The target was an Integron Cassette Protein Hfx-Cass5 domain-containing protein from Bacteroidota.

Target sequence: MIDDQILELGIDDKKRLYIKPVTERFVLIYRTATEVHWDDKGLFLYSPEPRGWTYFDWYRHIIEVVKNECDCKLILSEQTVWTNIANDLRKEIENC

Starting binder sequence: SIFDYLDRLAREYPNDEARTVVEELKRLLRMLESGRLSGEERERTIRRIARYFRLLRELIREYEEERRGGHHHHRRRQ

Predicted starting complex, target first:
């Protein structure tokens, strides 16, 4: 198990939660994980616009998939940039 | 070399996903060859390389099936 830091955590203009790691890449992760995707150009993980799950549910899912399938623990830090994340959601994520 | 082999596969199977996996495999192999990885990082990198080779094999099979599927004229029943 290795650690990597989260450079940015946000919600994009397509209403998808995304997580940008500092170092690691997750090429074609969607083939081993339900609805977790990797953008090779932007170097970020993302999930679909929520339908039944909350954004917090999707955050936990991405973290768990990356841990279980990729042997990587994604870590928040004080340097993490938060983009379009409501304060209540940020508090949920930070207290997770 | 393994790098030459991977380049030949990417040319033979001109699929965007296969190309992406080939590039990631080359990156990981270069990291492994550098000698700068610690024990756990090295073992993890070896496991990721193995997973990506399995993925690449699967992508090649899918590409070959699509070529056969693209010729849906009269498939044999046996």
């Amino acid at each position: 198990m290795i650690d990597d830091q989260i450079l940015e955590l946000g919600i994009d203009d397509k209403k998808r939660l995304y997580i940008k790691p500092v170092t690691e890449r997750f090429v074609l992760i969607y083939r081993t994980a339900t609805e977790v995707h990797w953008d090779d150009k932007g170097l970020f993980l993302y999930s679909p616009e929520p339908r039944g799950w909350t954004y917090f549910d999707w955050y936990r899912h991405i973290i768990e998939v990356v841990k279980n399938e990729c042997d990587c623990k994604l870590i928040l830090s004080e340097q993490t940039v938060w983009t379009n994340i409501a304060n209540d959601l940020r508090k949920e994520i930070e207290n997770c | 070399s393994i790098f030459d082999y991977l380049d030949r596969l990417a040319r033979e199977y001109p699929n965007d996903e296969a190309r992406t996996v080939v590039e990631e495999l080359k990156r990981l192999l270069r990291m492994l060859e550098s000698g700068r990885l610690s024990g756990e990082e090295r073992e993890r990198t070896i496991r990721r390389i193995a997973r990506y080779f399995r993925l690449l094999r699967e992508l090649i099979r899918e590409y070959e099936e699509e070529r056969r599927g693209g010729h849906h004229h009269h498939r044999r029943r046996q």

The structures and binding effects described here may be plausible, but all were computed and none was measured.

Design 1 changed the starting binder's glutamate 17 to aspartate. From the second helix, Glu17 lay against target Leu28, hydrogen-bonded to Tyr30 and formed a salt bridge with Arg31. The design scored below the starting binder, which remained the template for further swaps. Asp17 kept these contacts, but binder Glu40 and Arg44 lost their hydrogen bonds to the target backbone, while binder Glu24 and Arg48 gained contacts. The shorter side chain may have reached its partners at a cost to the fit elsewhere.

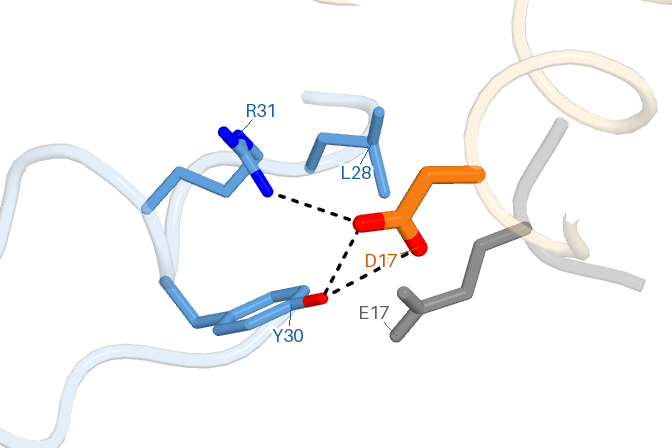
Glutamate 17 to aspartate, with the old side chain in gray, the new one in orange, and target Leu28, Tyr30 and Arg31 in blue. Dashes in these pictures mark polar contacts in a single prediction; the text follows the consensus of the predictions, so the two can differ.

Design 2 swapped leucine 59 to methionine in the third helix, where Leu59 only grazed target Leu28 and Arg31. The predicted effect was strongly negative. The binder could no longer be placed reliably on the target, so there were no new contacts to inspect. A longer, more flexible side chain may have been hard to accommodate at this edge of the interface.

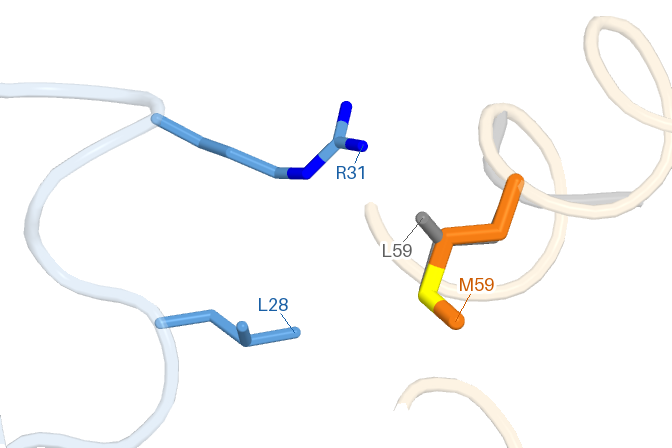
Leucine 59 to methionine, overlaid on the template's pose beside target Leu28 and Arg31.

Design 3 changed glutamate 41 to glutamine, at a third-helix position that rested against target Ile2. The swap was predicted to be beneficial, and this design became the template. Gln41 made no lasting contact with the target, so direct interactions did not explain the gain. Removing a negative charge possibly helped near a target surface that included the acidic Glu24 and Asp71.

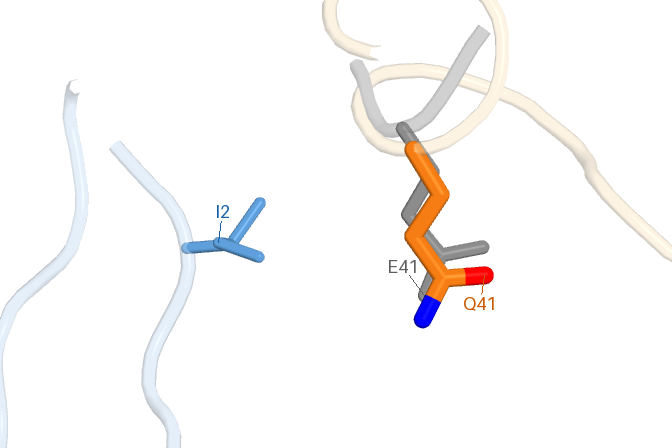
Glutamate 41 to glutamine, shown with target Ile2.

Design 4 applied glutamate 17 to aspartate to the template carrying Gln41. Glu17 still touched target Leu28, hydrogen-bonded to Tyr30 and paired with Arg31. The variant was expected to be a weaker binder and was set aside. Asp17 held on to Leu28 and Tyr30 but lost the salt bridge, suggesting that the shorter acid reached Arg31 poorly in this background.

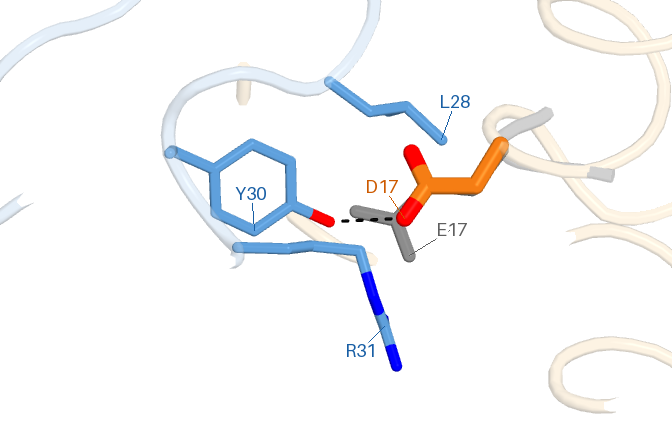
Glutamate 17 to aspartate, near target Leu28, Tyr30 and Arg31.

Design 5 swapped arginine 44 to glutamine in the third helix. Arg44 leaned on target Ile2 and Asp71, formed a salt bridge with target Glu24, and hydrogen-bonded to the backbone of Cys70 and Asp71. This design scored below the template. Gln44 preserved the backbone bonds and the Ile2 contact, but gave up the salt bridge and the packing against Asp71. Binder Glu40 now touched Ile2, while binder Arg48 lost its bond to the target's Arg25 backbone. Arginine's charge and length probably both suited this acidic patch.

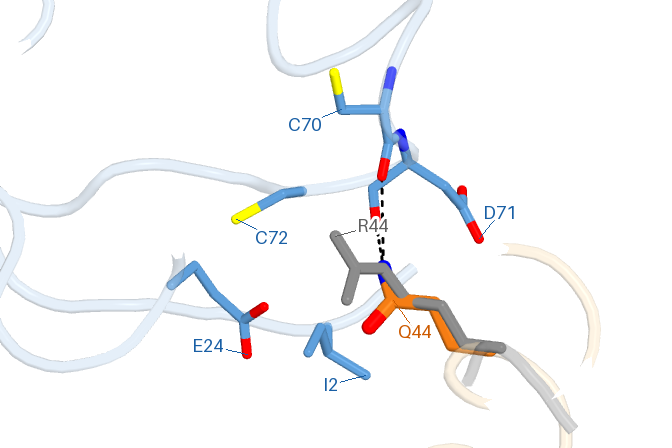
Arginine 44 to glutamine, among target Ile2, Glu24, Cys70, Asp71 and Cys72.

Design 6 changed arginine 48 to glutamine, one helical turn further on, where Arg48 hydrogen-bonded to the backbone of target Arg25. The predicted effect was positive, and Gln48 joined Gln41 in the template. The glutamine traded that bond for a contact with target Cys70, and binder Leu55 came to rest against target Arg31. A shorter, neutral side chain may have let the helix settle more comfortably.

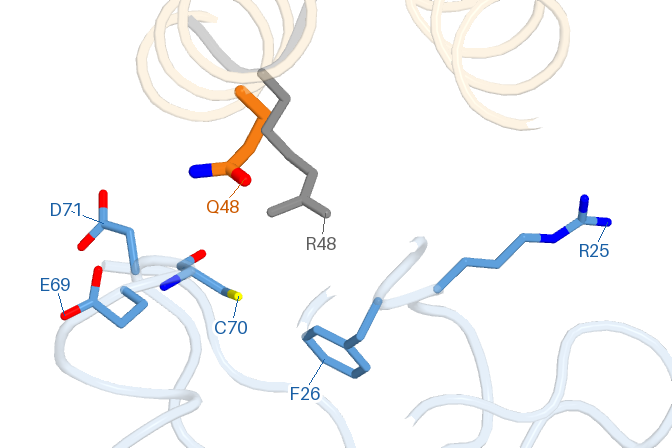
Arginine 48 to glutamine, with target Arg25, Phe26, Glu69, Cys70 and Asp71.

Design 7 swapped arginine 27 to tyrosine in the second helix. Arg27 lay against target Arg25, bringing like charges close together. The swap was predicted to be highly deleterious, and no dependable arrangement of the complex emerged. Any relief of repulsion was apparently outweighed, perhaps because a rigid ring could not fit where the flexible arginine had.

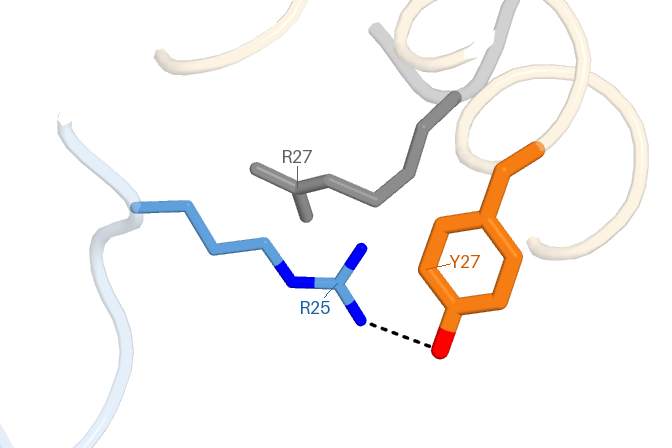
Arginine 27 to tyrosine, next to target Arg25.

Design 8 changed leucine 59 to valine, at the third-helix position that lightly brushed target Leu28 and Arg31. It scored above the template and replaced it. Val59 was similarly marginal, but binder Tyr52 gained a hydrogen bond to the backbone of target Arg25, and binder Thr20 lost contact with target Val27. Taken with the methionine result, this suggested that a compact side chain left the helix more room to seat itself.

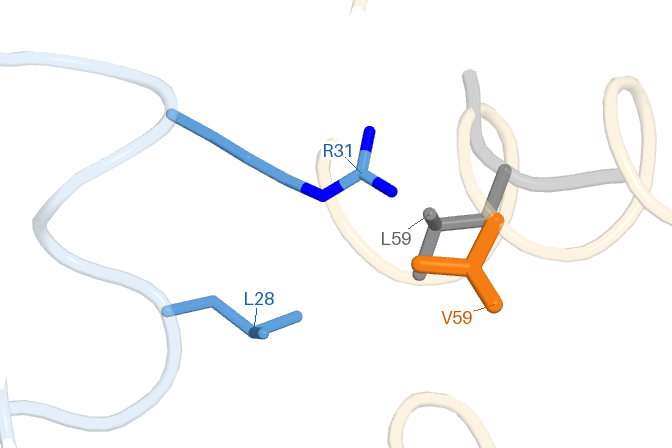
Leucine 59 to valine, beside target Leu28 and Arg31.

Design 9 swapped glutamine 48 to valine. In the current template, Gln48 both touched target Cys70 and hydrogen-bonded to its backbone. The variant was expected to be a much weaker binder. Val48 found no stable partner, the binder shifted on the target, and binder Glu40 lost its contacts with target Met1 and its closeness to Asp71. Valine lacked glutamine's reach and amide group, which probably helped to position this stretch of the third helix.

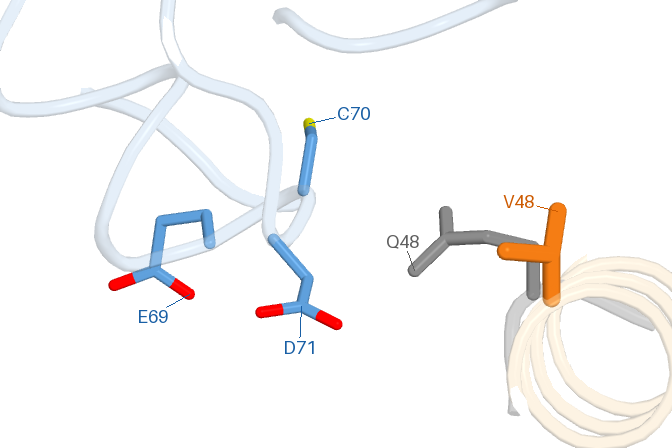
Glutamine 48 to valine, with target Glu69, Cys70 and Asp71.

Design 10 changed arginine 47 to lysine in the third helix, where Arg47 formed a salt bridge with target Asp71. The predicted effect was negative. Lys47 kept the bridge, but binder Gln48 lost its bond to the target's Cys70 backbone, and binder Glu40 no longer rested against target Met1 or sat near Asp71. Charge alone seemed insufficient, and arginine's broad guanidinium group may have held the neighboring residues in better register.

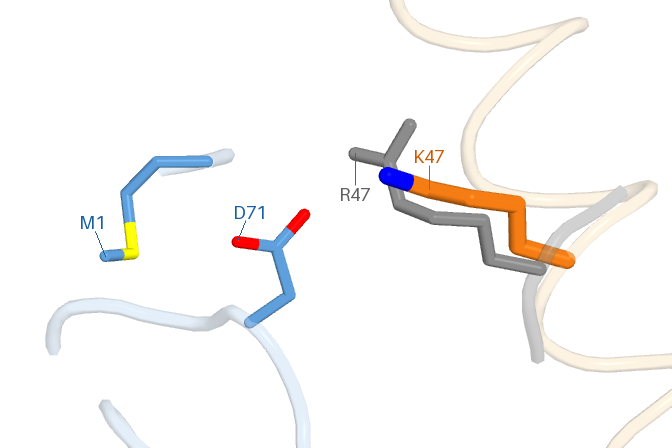
Arginine 47 to lysine, near target Met1 and Asp71.

Design 11 swapped arginine 76 to leucine in the binder's C-terminal tail, where Arg76 had no persistent contact with the target. The swap was predicted to be neutral and was not carried forward. Leu76 likewise found no partner, probably because it lay outside the interface. Binder Tyr52 lost its bond to the backbone of target Arg25 at no evident cost.

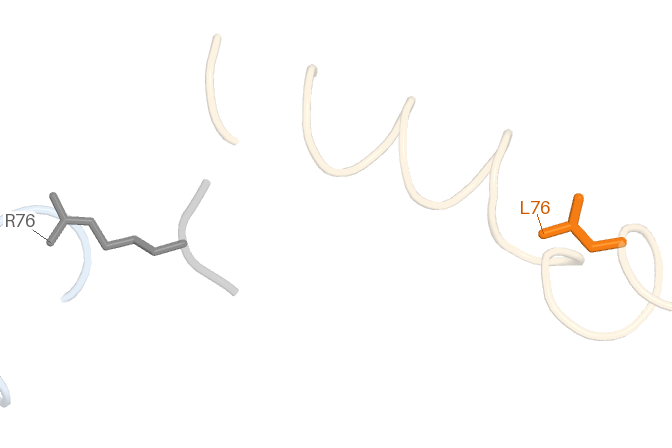
Arginine 76 to leucine, with the old binder overlaid on the new pose and no target residue close enough to draw.

Design 12 changed arginine 51 to serine in the middle of the third helix, where Arg51 hydrogen-bonded to target Thr32. It scored far below the template, and the binder's position on the target became uncertain. Serine was probably too short to span the gap to Thr32, and its weaker preference for helices may have added to the loss.

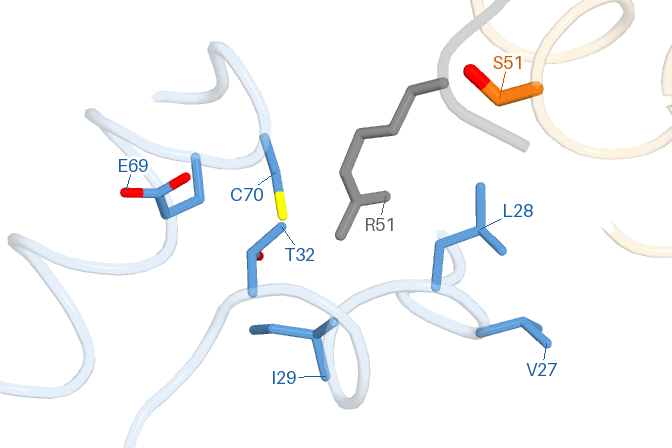
Arginine 51 to serine, among target Val27, Leu28, Ile29, Thr32, Glu69 and Cys70.

Design 13 swapped arginine 76 to methionine, at the tail position that had no regular partner on the target. It scored about level with the template, which was retained. Met76 did not engage the target either. As with leucine, exchanging a charge for a hydrophobic group so far from the interface seemed to matter little.

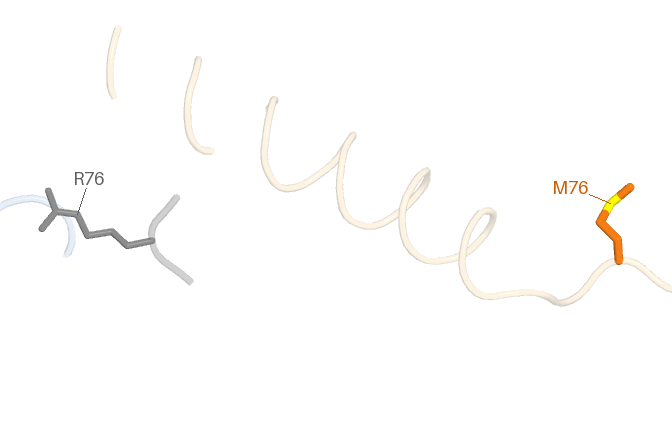
Arginine 76 to methionine, with the old binder superimposed on the new pose and no target residue within drawing range.

Design 14 changed valine 21 to tyrosine in the second helix, where Val21 made only glancing contact with target Val27 and Leu28. The predicted effect was strongly negative, and the modelled complex was too uncertain to yield contacts. The valine probably occupied a tight space over the target loop, where a large ring would have pushed the helix away.

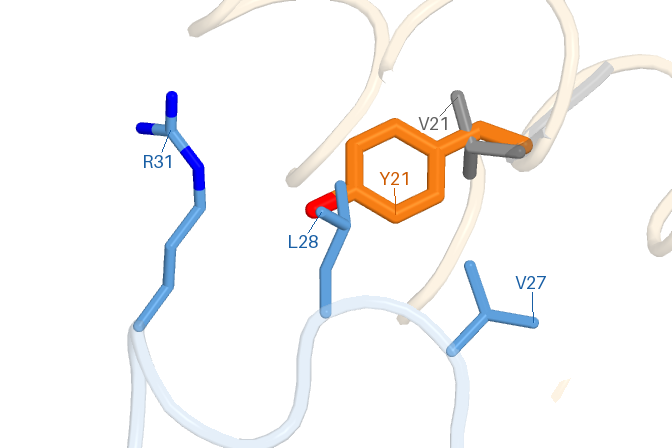
Valine 21 to tyrosine, overlaid on the template's pose with target Val27, Leu28 and Arg31.

Design 15 applied glutamate 17 to aspartate to the template carrying Gln41, Gln48 and Val59. Glu17 again lay against target Leu28, hydrogen-bonded to Tyr30 and paired with Arg31. The variant was expected to be a stronger binder and became the template. Asp17 kept those interactions and also pressed against Tyr30. Binder Leu55 gained contact with target Leu28, while binder Tyr52 lost its bond to the target's Arg25 backbone. Since the same swap had scored below both earlier templates, Gln48, Val59 or both may have seated the binder so that a shorter acid fitted.

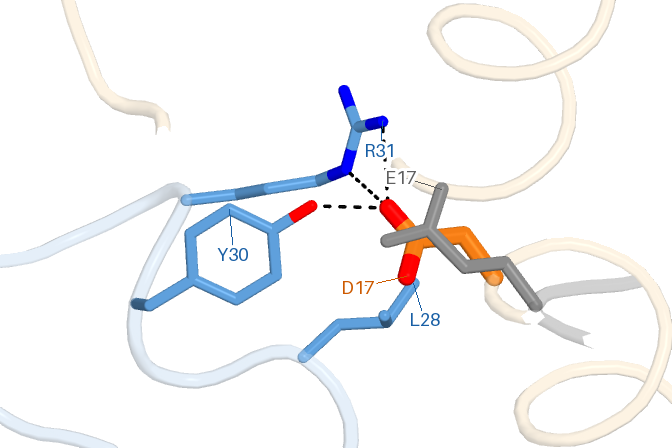
Glutamate 17 to aspartate, alongside target Leu28, Tyr30 and Arg31.

Design 16 swapped valine 21 to lysine, at the second-helix position that now sat against target Leu28. The swap was predicted to be severely deleterious, and it left no trustworthy binding geometry. Lysine would have brought a long, charged side chain to a hydrophobic spot. Together with the tyrosine result, this pointed to a site with room only for something small.

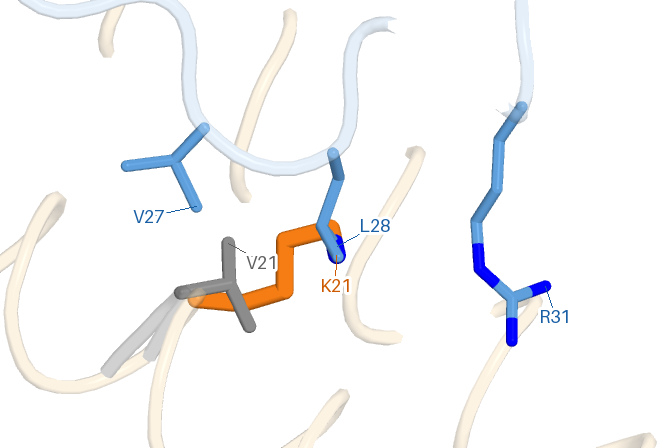
Valine 21 to lysine, overlaid on the template's pose near target Val27, Leu28 and Arg31.

Design 17 changed glutamate 58 to aspartate in the third helix, where Glu58 formed a salt bridge with target Arg31. The predicted effect was neutral, and the template kept Glu58. Asp58 had no consistent target contact, and binder Gln48 lost its bond to the target's Cys70 backbone. The bridge may have been dispensable because binder Asp17 and Glu62 also paired with Arg31.

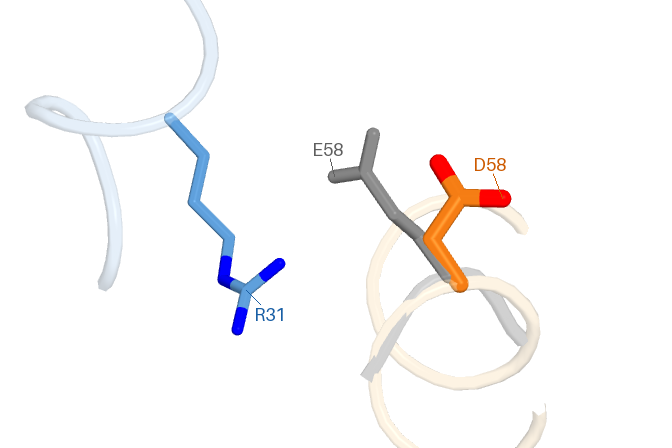
Glutamate 58 to aspartate, shown with target Arg31.

The best design overall was design 15, which combined glutamate 17 to aspartate, glutamate 41 to glutamine, arginine 48 to glutamine and leucine 59 to valine. It scored far above the starting binder, and its interface was predicted with confidence.

Final binder sequence: SIFDYLDRLAREYPNDDARTVVEELKRLLRMLESGRLSGEQRERTIRQIARYFRLLREVIREYEEERRGGHHHHRRRQ

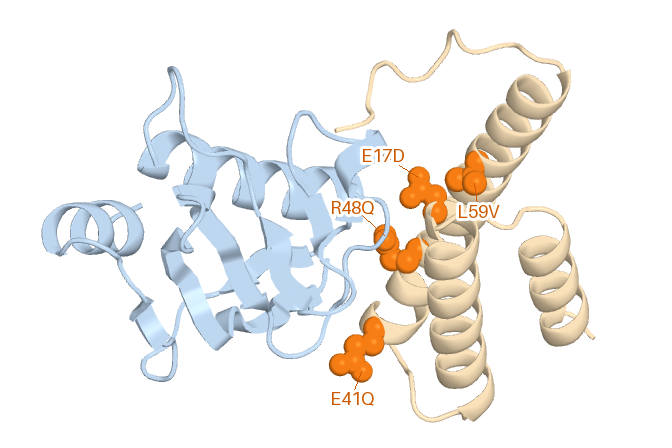
The whole final complex, with the target in pale blue, the binder in pale orange and the side chains that differ from the start as orange spheres.

Overall, the predictions favored a binder that covered target Val27 and Leu28 with Val21, Tyr52 and Leu55, although the latter two were never varied. Compact hydrophobic side chains were preferred at binder positions 21 and 59, where valine ranked highest. An acid at binder position 17 engaged target Tyr30 and Arg31, with aspartate preferred only once Gln48 and Val59 were present.

Along the third helix, the predictions favored arginines at 44 and 47 facing the target's acidic Glu24 and Asp71, and an arginine at 51 reaching target Thr32 and the Glu69 backbone. Neutral glutamine was preferred at binder position 41, and at 48 beside target Cys70. The swaps tried at binder positions 58 and 76 made little difference. The predictions weighed most heavily against tyrosine or lysine at binder position 21, tyrosine at 27, methionine at 59, and the short valine at 48 or serine at 51 in place of a long polar side chain.